Substitutions in a nanobody against a Prochlorococcus YCII-related domain-containing protein

Target, the YCII-related domain-containing protein: MPFFVKTEIIKKEYLINNDLKRKIINEHIDWVKKLKKEGINIKSGFLVDELNRPGDGGLLILEMNNYRNALKIIKNDPMIKNDLVEWKLNEWVDPNKSI

Starting nanobody (VHH), the binder: EVQLVESGGGLVQPGGSLRLSCAASGRTVSDLTMAWYRQAPGKGRELVAGILGNGLTTYADSVKGRFTISRDNAKNTLYLQMNSLRPEDTAVYYCAAMEADWHYFNWDDPDDFEYWGQGTLVTVSS

Predicted complex (target, then binder):
Amino acid sequence: MPFFVKTEIIKKEYLINNDLKRKIINEHIDWVKKLKKEGINIKSGFLVDELNRPGDGGLLILEMNNYRNALKIIKNDPMIKNDLVEWKLNEWVDPNKSI
Amino acid sequence: EVQLVESGGGLVQPGGSLRLSCAASGRTVSDLTMAWYRQAPGKGRELVAGILGNGLTTYADSVKGRFTISRDNAKNTLYLQMNSLRPEDTAVYYCAAMEADWHYFNWDDPDDFEYWGQGTLVTVSS
């Protein structure tokens, strides 16, 4: 089954609004936990630099049968619903699959 | 609910050592992102050291090589070993925590952390 990658970075205007950021991040965490309990193969995490400092955005990995169904799931992400992030959804292709 | 209780602060001479402890309850320390922050009089809280749920650590430049953050999962306790203490290390030290899977936090923004201890005073007298 294909894997999809959602990359995201928080919009500049939300860097200083800690209350809104906190609320929506907690909703995102709960949303991921709910999907995992429903049997969806999903992981969500964040990127760190060489000093283990965040700031380079988030990455979500999702196993789904096609792009359309992956997009339906991703559009329910609280980070996206509340327009907190610039984001992209891409299929991750393993070029060595035929071997 | 996560509760954090610091201990181990006190008065120490320059060049001395001290170990701070932060006993956690309500959650396992490996399920948390945790940090030590400090606040000197008249200043904001600043990061001293942080540890992610997976064990990766970060340090403020001012303490790198002198301080070590660690945790003991069996005791559910976070530690800060402070060596080669200087008068400028004098501050109230706070233990802080948040969910390990919480992203879009910034070590330089203490308000991203949900849970805080009461603080323990470290005085380095000259």

The site spans target helices (including Lys21, Arg22, Ile25 and Ile29), strands (Glu8, Ile10, Phe46) and a loop (Leu51 to Pro54), and the binder meets it with CDR2 and CDR3. Numbering is sequential along each chain, not an antibody scheme. All structures and binding effects here are computed rather than measured. Each variant is made from the parent, the best design so far.

Q: How does p.Asp101Ile, in CDR3, compare with the starting design?

A: It ranks worse. Binder Asp101 rests against target Ile29, so a hydrophobic replacement might seem suitable, but the variant cannot be placed reliably and the cause remains open.

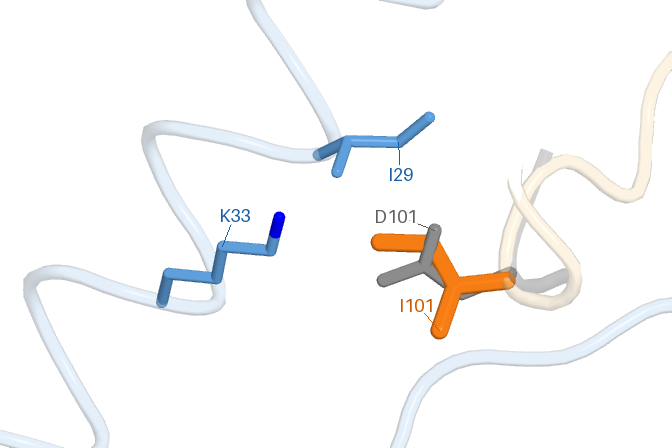
Binder p.Asp101Ile laid onto the parent's pose near target Ile29 and Lys33, with the old side chain gray, the new one orange and target residues blue. Only one of the repeated predictions is pictured each time, with dashes for its possible hydrogen bonds; some don't hold up in repeat predictions, and the text doesn't count them.

Q: What does p.His103Pro do in CDR3?

A: The calculation disfavors it. Binder His103 lies against target His28, Gly45 and Phe46. The variant has no dependable pose, but proline plausibly costs both the imidazole's contacts and backbone freedom.

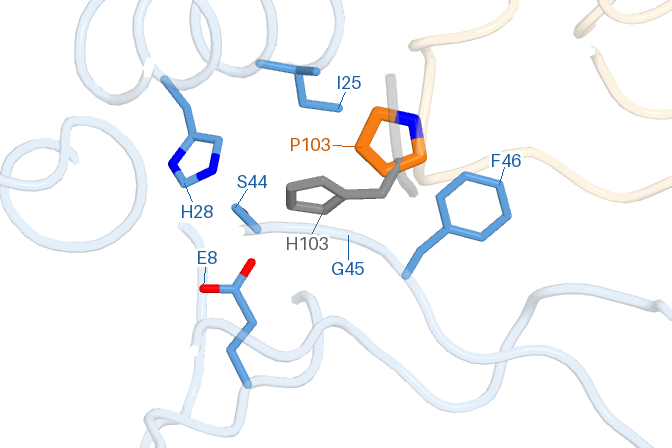
Binder p.His103Pro with target His28, Gly45 and Phe46.

Q: How does p.Tyr104Leu, next along the loop, fare?

A: A weaker binder is expected. Binder Tyr104 hydrogen-bonds to target Glu8 and the backbones of Glu8 and Gly58, while nestling among target residues including Ile10, Ile25 and Met79. Leucine's side chain cannot form hydrogen bonds, a likely handicap, although the variant's placement is uncertain.

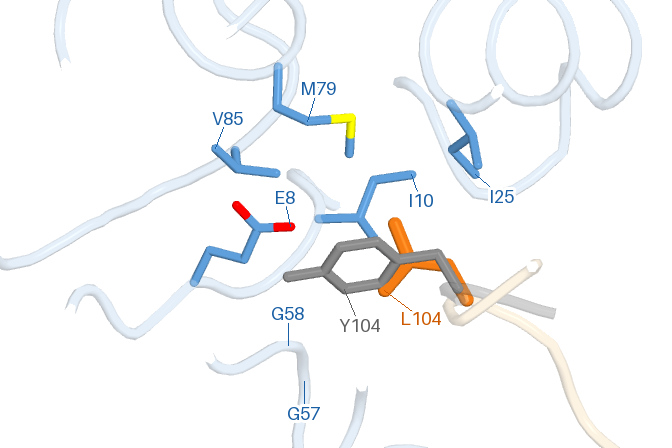
Binder p.Tyr104Leu with target Glu8, Ile10, Ile25 and Met79.

Q: What follows from combining p.Asp101Arg, p.Tyr104Trp and p.Glu114Ile in CDR3?

A: The combination is computed to be unfavorable. It reverses a charge beside target Ile29, enlarges the ring at target Glu8 and removes an acid that grazes target Asn26. No trustworthy pose emerges, and no single substitution can be blamed.

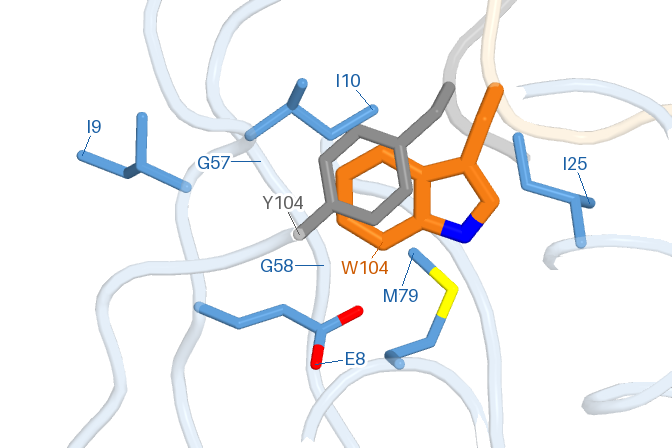
Binder p.Tyr104Trp with target Glu8, Ile10 and Met79.

Q: Where does p.Trp102Met, in CDR3, rank?

A: It ranks better and becomes the parent. Binder Trp102 contacts target Arg22, Ile25 and Ile29, whereas methionine keeps Arg22 and Ile25. Binder Tyr104 gains a backbone hydrogen bond to target Lys21, and binder His103 loses touch with target His28. A slimmer, flexible side chain may let the loop settle more comfortably against the helix.

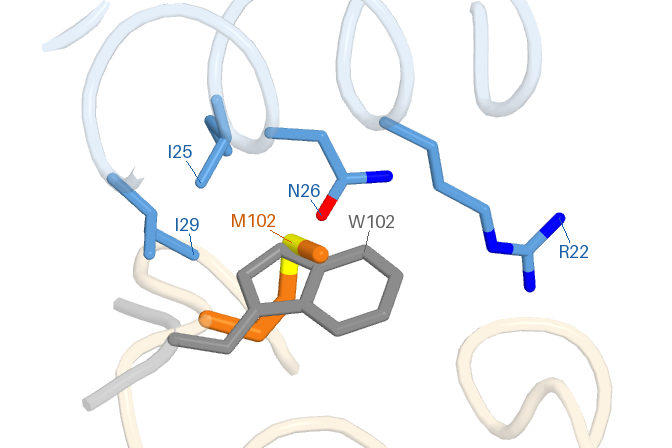
Binder p.Trp102Met with target Arg22, Ile25 and Ile29.

Q: How does this parent respond to p.His103Leu?

A: The variant ranks worse. Leucine retains histidine's contacts with target Gly45 and Phe46 and adds Ile25, while binder Tyr104 loses target Ile9. Hydrophobic contact alone seems a poor replacement for a flat, polar ring here.

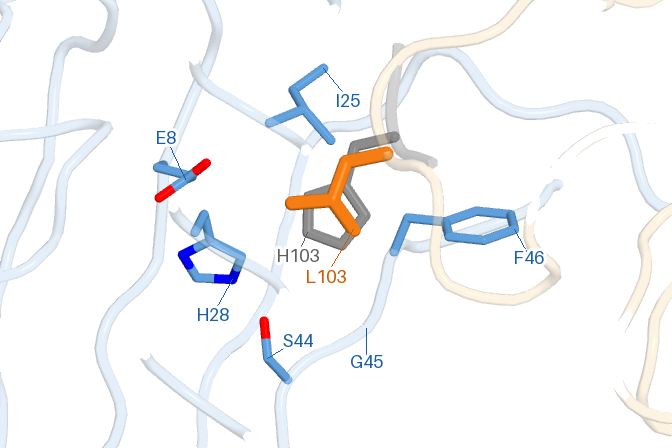
Binder p.His103Leu with target Ile25, Gly45 and Phe46.

Q: What is the effect of p.Tyr104Pro?

A: It is strongly disfavored by the calculation. The parent's tyrosine hydrogen-bonds to target Glu8 and touches Ile10 and Met79, among others. The variant's pose is unresolved, but proline lacks that reach and polarity and may also distort CDR3.

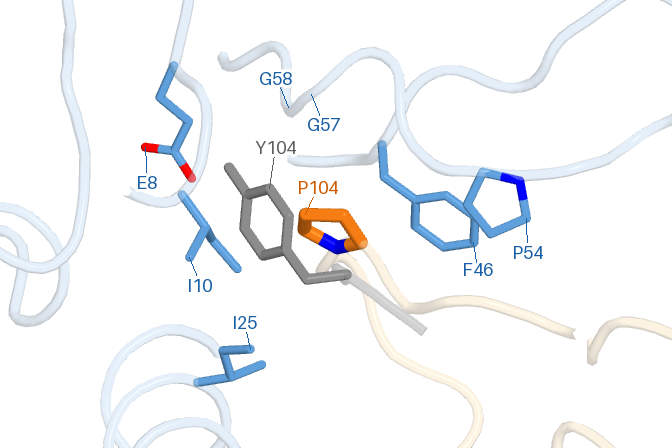
Binder p.Tyr104Pro with target Glu8, Ile10 and Gly57.

Q: How does p.Ala100Trp, in CDR3, compare?

A: It is expected to bind more weakly. Like alanine, tryptophan only brushes target Phe46, and binder Tyr104 loses contact with target Ile9. The extra bulk may disturb the loop without adding useful packing.

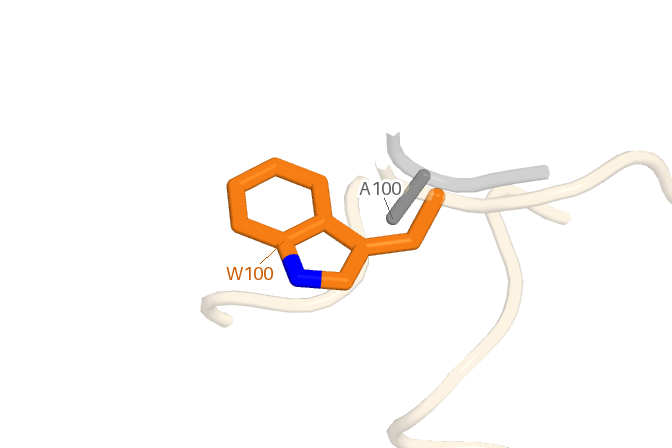
Binder p.Ala100Trp, with no target residue close enough to be drawn.

Q: In CDR2, what comes of p.Leu56Ile?

A: This substitution is computed to be unfavorable. Both isomers lie against target Asn52, so the contacts do not explain the difference.

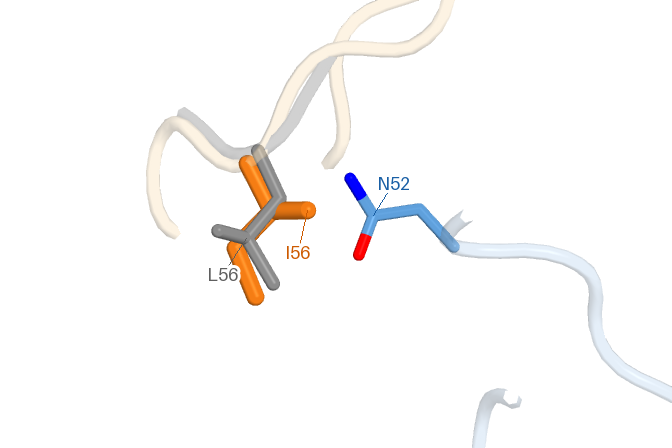
Binder p.Leu56Ile with target Asn52.

Q: How do p.Thr57Ile in CDR2 and p.Ala100Ile and p.Asp101Glu in CDR3 fare together?

A: They rank worse. Binder residue 57 keeps its backbone hydrogen bond to target Asn52, residue 100 still skims target Phe46, and residue 101 stays against target Ile29. These unchanged contacts reveal neither the cause nor the substitution responsible.

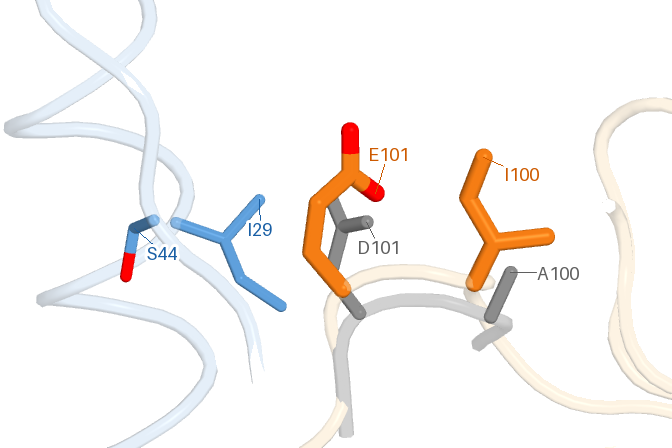
Binder p.Asp101Glu and p.Ala100Ile with target Ile29 and Ser44.

Q: What about p.Phe105Leu, p.Asp111Ala and p.Phe113Arg, all in CDR3?

A: A far weaker binder is expected. In the parent, Phe105 sits against target Phe46 and Pro54, Asp111 makes a backbone hydrogen bond to target Arg22, and Phe113 scarcely reaches that arginine. Lost aromatic packing or a more positive charge near target Arg22 could matter, but the variant has no reliable pose and the effects cannot be separated.

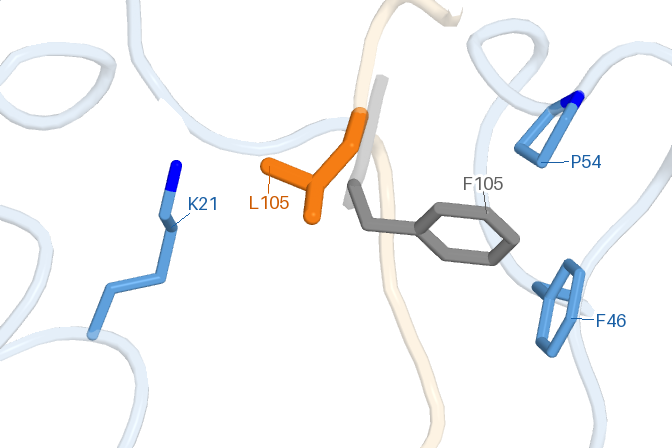
Binder p.Phe105Leu with target Lys21, Phe46 and Pro54.

Q: How does the calculation treat p.Trp107Thr in CDR3?

A: It ranks the variant far worse. Binder Trp107 hydrogen-bonds to the backbone of target Asn52 and leans on Arg53. Threonine is probably too short to do both, although the model cannot settle how the variant sits.

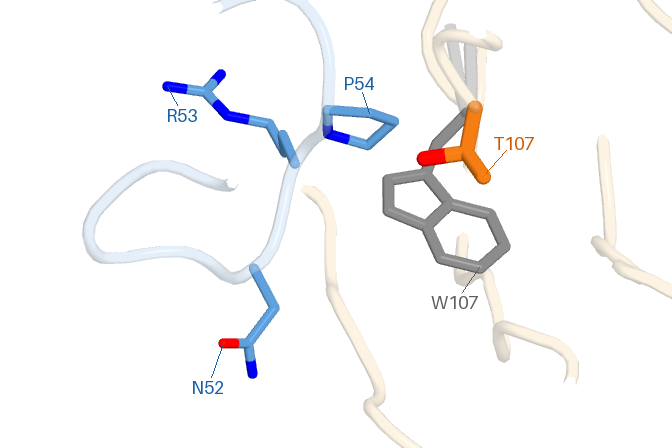
Binder p.Trp107Thr with target Asn52, Arg53 and Pro54.

Q: What does p.Thr58His do in CDR2?

A: It is favored by the calculation and carried forward. Histidine preserves threonine's hydrogen bond to the backbone of target Leu51 and adds contact with target Arg53. The ring appears to supply packing without sacrificing polarity.

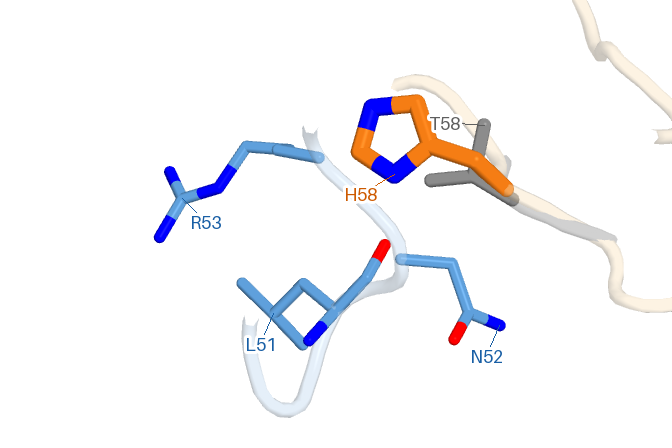
Binder p.Thr58His with target Leu51, Asn52 and Arg53.

Q: Where does a variant with p.Leu56Pro, p.Asp101Glu and p.Tyr104His rank?

A: It ranks better, and all three substitutions enter the parent. Binder Pro56 and Glu101 maintain the contacts with target Asn52 and Ile29, respectively. Binder His104 keeps tyrosine's hydrogen bond to target Glu8 and its packing, except against Met79.

Nearby, binder His103 gains a hydrogen bond to target Glu8 and contacts with Ile25 and His28, while losing Gly45. A smaller ring at 104 may let both histidines reach the acid, but no substitution can take the credit alone.

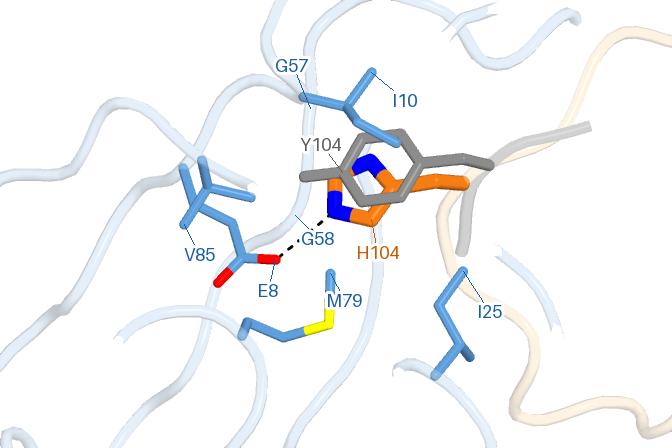
Binder p.Tyr104His with target Glu8, Ile10, Ile25 and Met79.

Q: What is the effect of p.His58Leu?

A: It is computed to be unfavorable. Leucine still touches target Arg53 but forfeits the hydrogen bond to the Leu51 backbone, which likely matters. CDR3 contacts also shift: binder His103 loses target His28 and Met79, while binder His104 gains target Ile9 and a backbone hydrogen bond to Lys21.

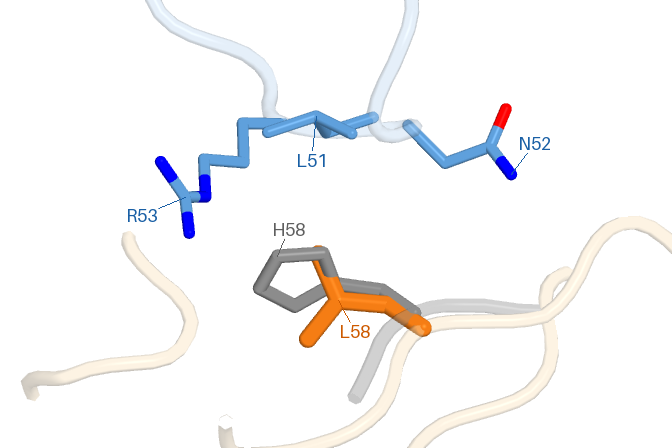
Binder p.His58Leu with target Leu51, Asn52 and Arg53.

Q: How does p.Pro56Ile compare with the parent?

A: It ranks far worse. Either residue contacts target Asn52; elsewhere, binder His103 loses target Met79 and binder His104 gains a backbone hydrogen bond to target Lys21. These shifts hardly explain so large a drop. Since isoleucine also ranks below leucine here, its branching next to the backbone may suit CDR2 poorly.

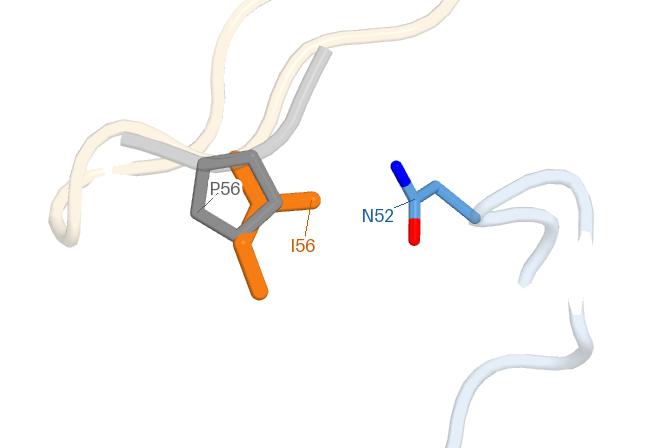
Binder p.Pro56Ile with target Asn52.

The best design overall carries p.Leu56Pro, p.Thr58His, p.Asp101Glu, p.Trp102Met and p.Tyr104His. It ranks far better than the start, and its interface is predicted with confidence.

Final sequence: EVQLVESGGGLVQPGGSLRLSCAASGRTVSDLTMAWYRQAPGKGRELVAGILGNGPTHYADSVKGRFTISRDNAKNTLYLQMNSLRPEDTAVYYCAAMEAEMHHFNWDDPDDFEYWGQGTLVTVSS

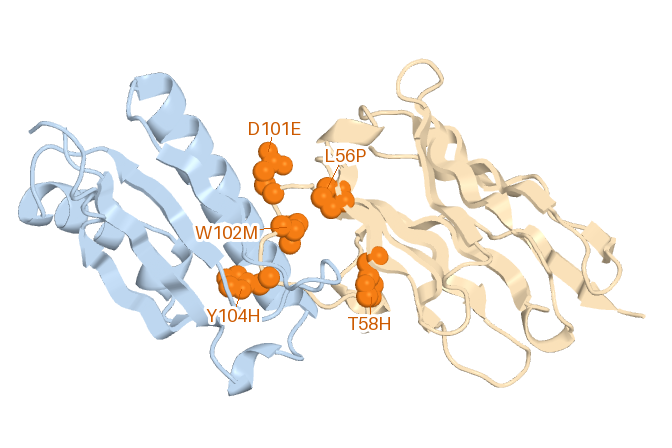
The whole final complex, with the target pale blue, the binder pale orange and side chains that differ from the start as orange spheres.

Against this target, the predictions favor polar rings at binder positions 103 and 104, where histidines hydrogen-bond to target Glu8 amid hydrophobic neighbors. Flanking them, the best design has flexible Met102 against target Arg22 and Ile25, acidic Glu101 beside target Ile29, and aromatic Phe105 against target Phe46 and Pro54, although neither Glu101 nor Phe105 is tested alone. Binder Asp109, Asp111, Asp112 and Glu114 meet the target patch of Asn18, Lys21 and Arg22, with a salt bridge from Asp112 to Lys21, but their individual worth is unknown.

Along the target's Leu51 to Arg53 stretch, the calculation prefers side chains that both pack and hydrogen-bond to the backbone, as binder His58 and Trp107 do. At binder position 56, it prefers proline or leucine to isoleucine. The predictions argue against proline at 103 or 104, leucine at 58, 103 or 104, isoleucine at 101, tryptophan at 100 or 102, and a short side chain such as threonine at 107.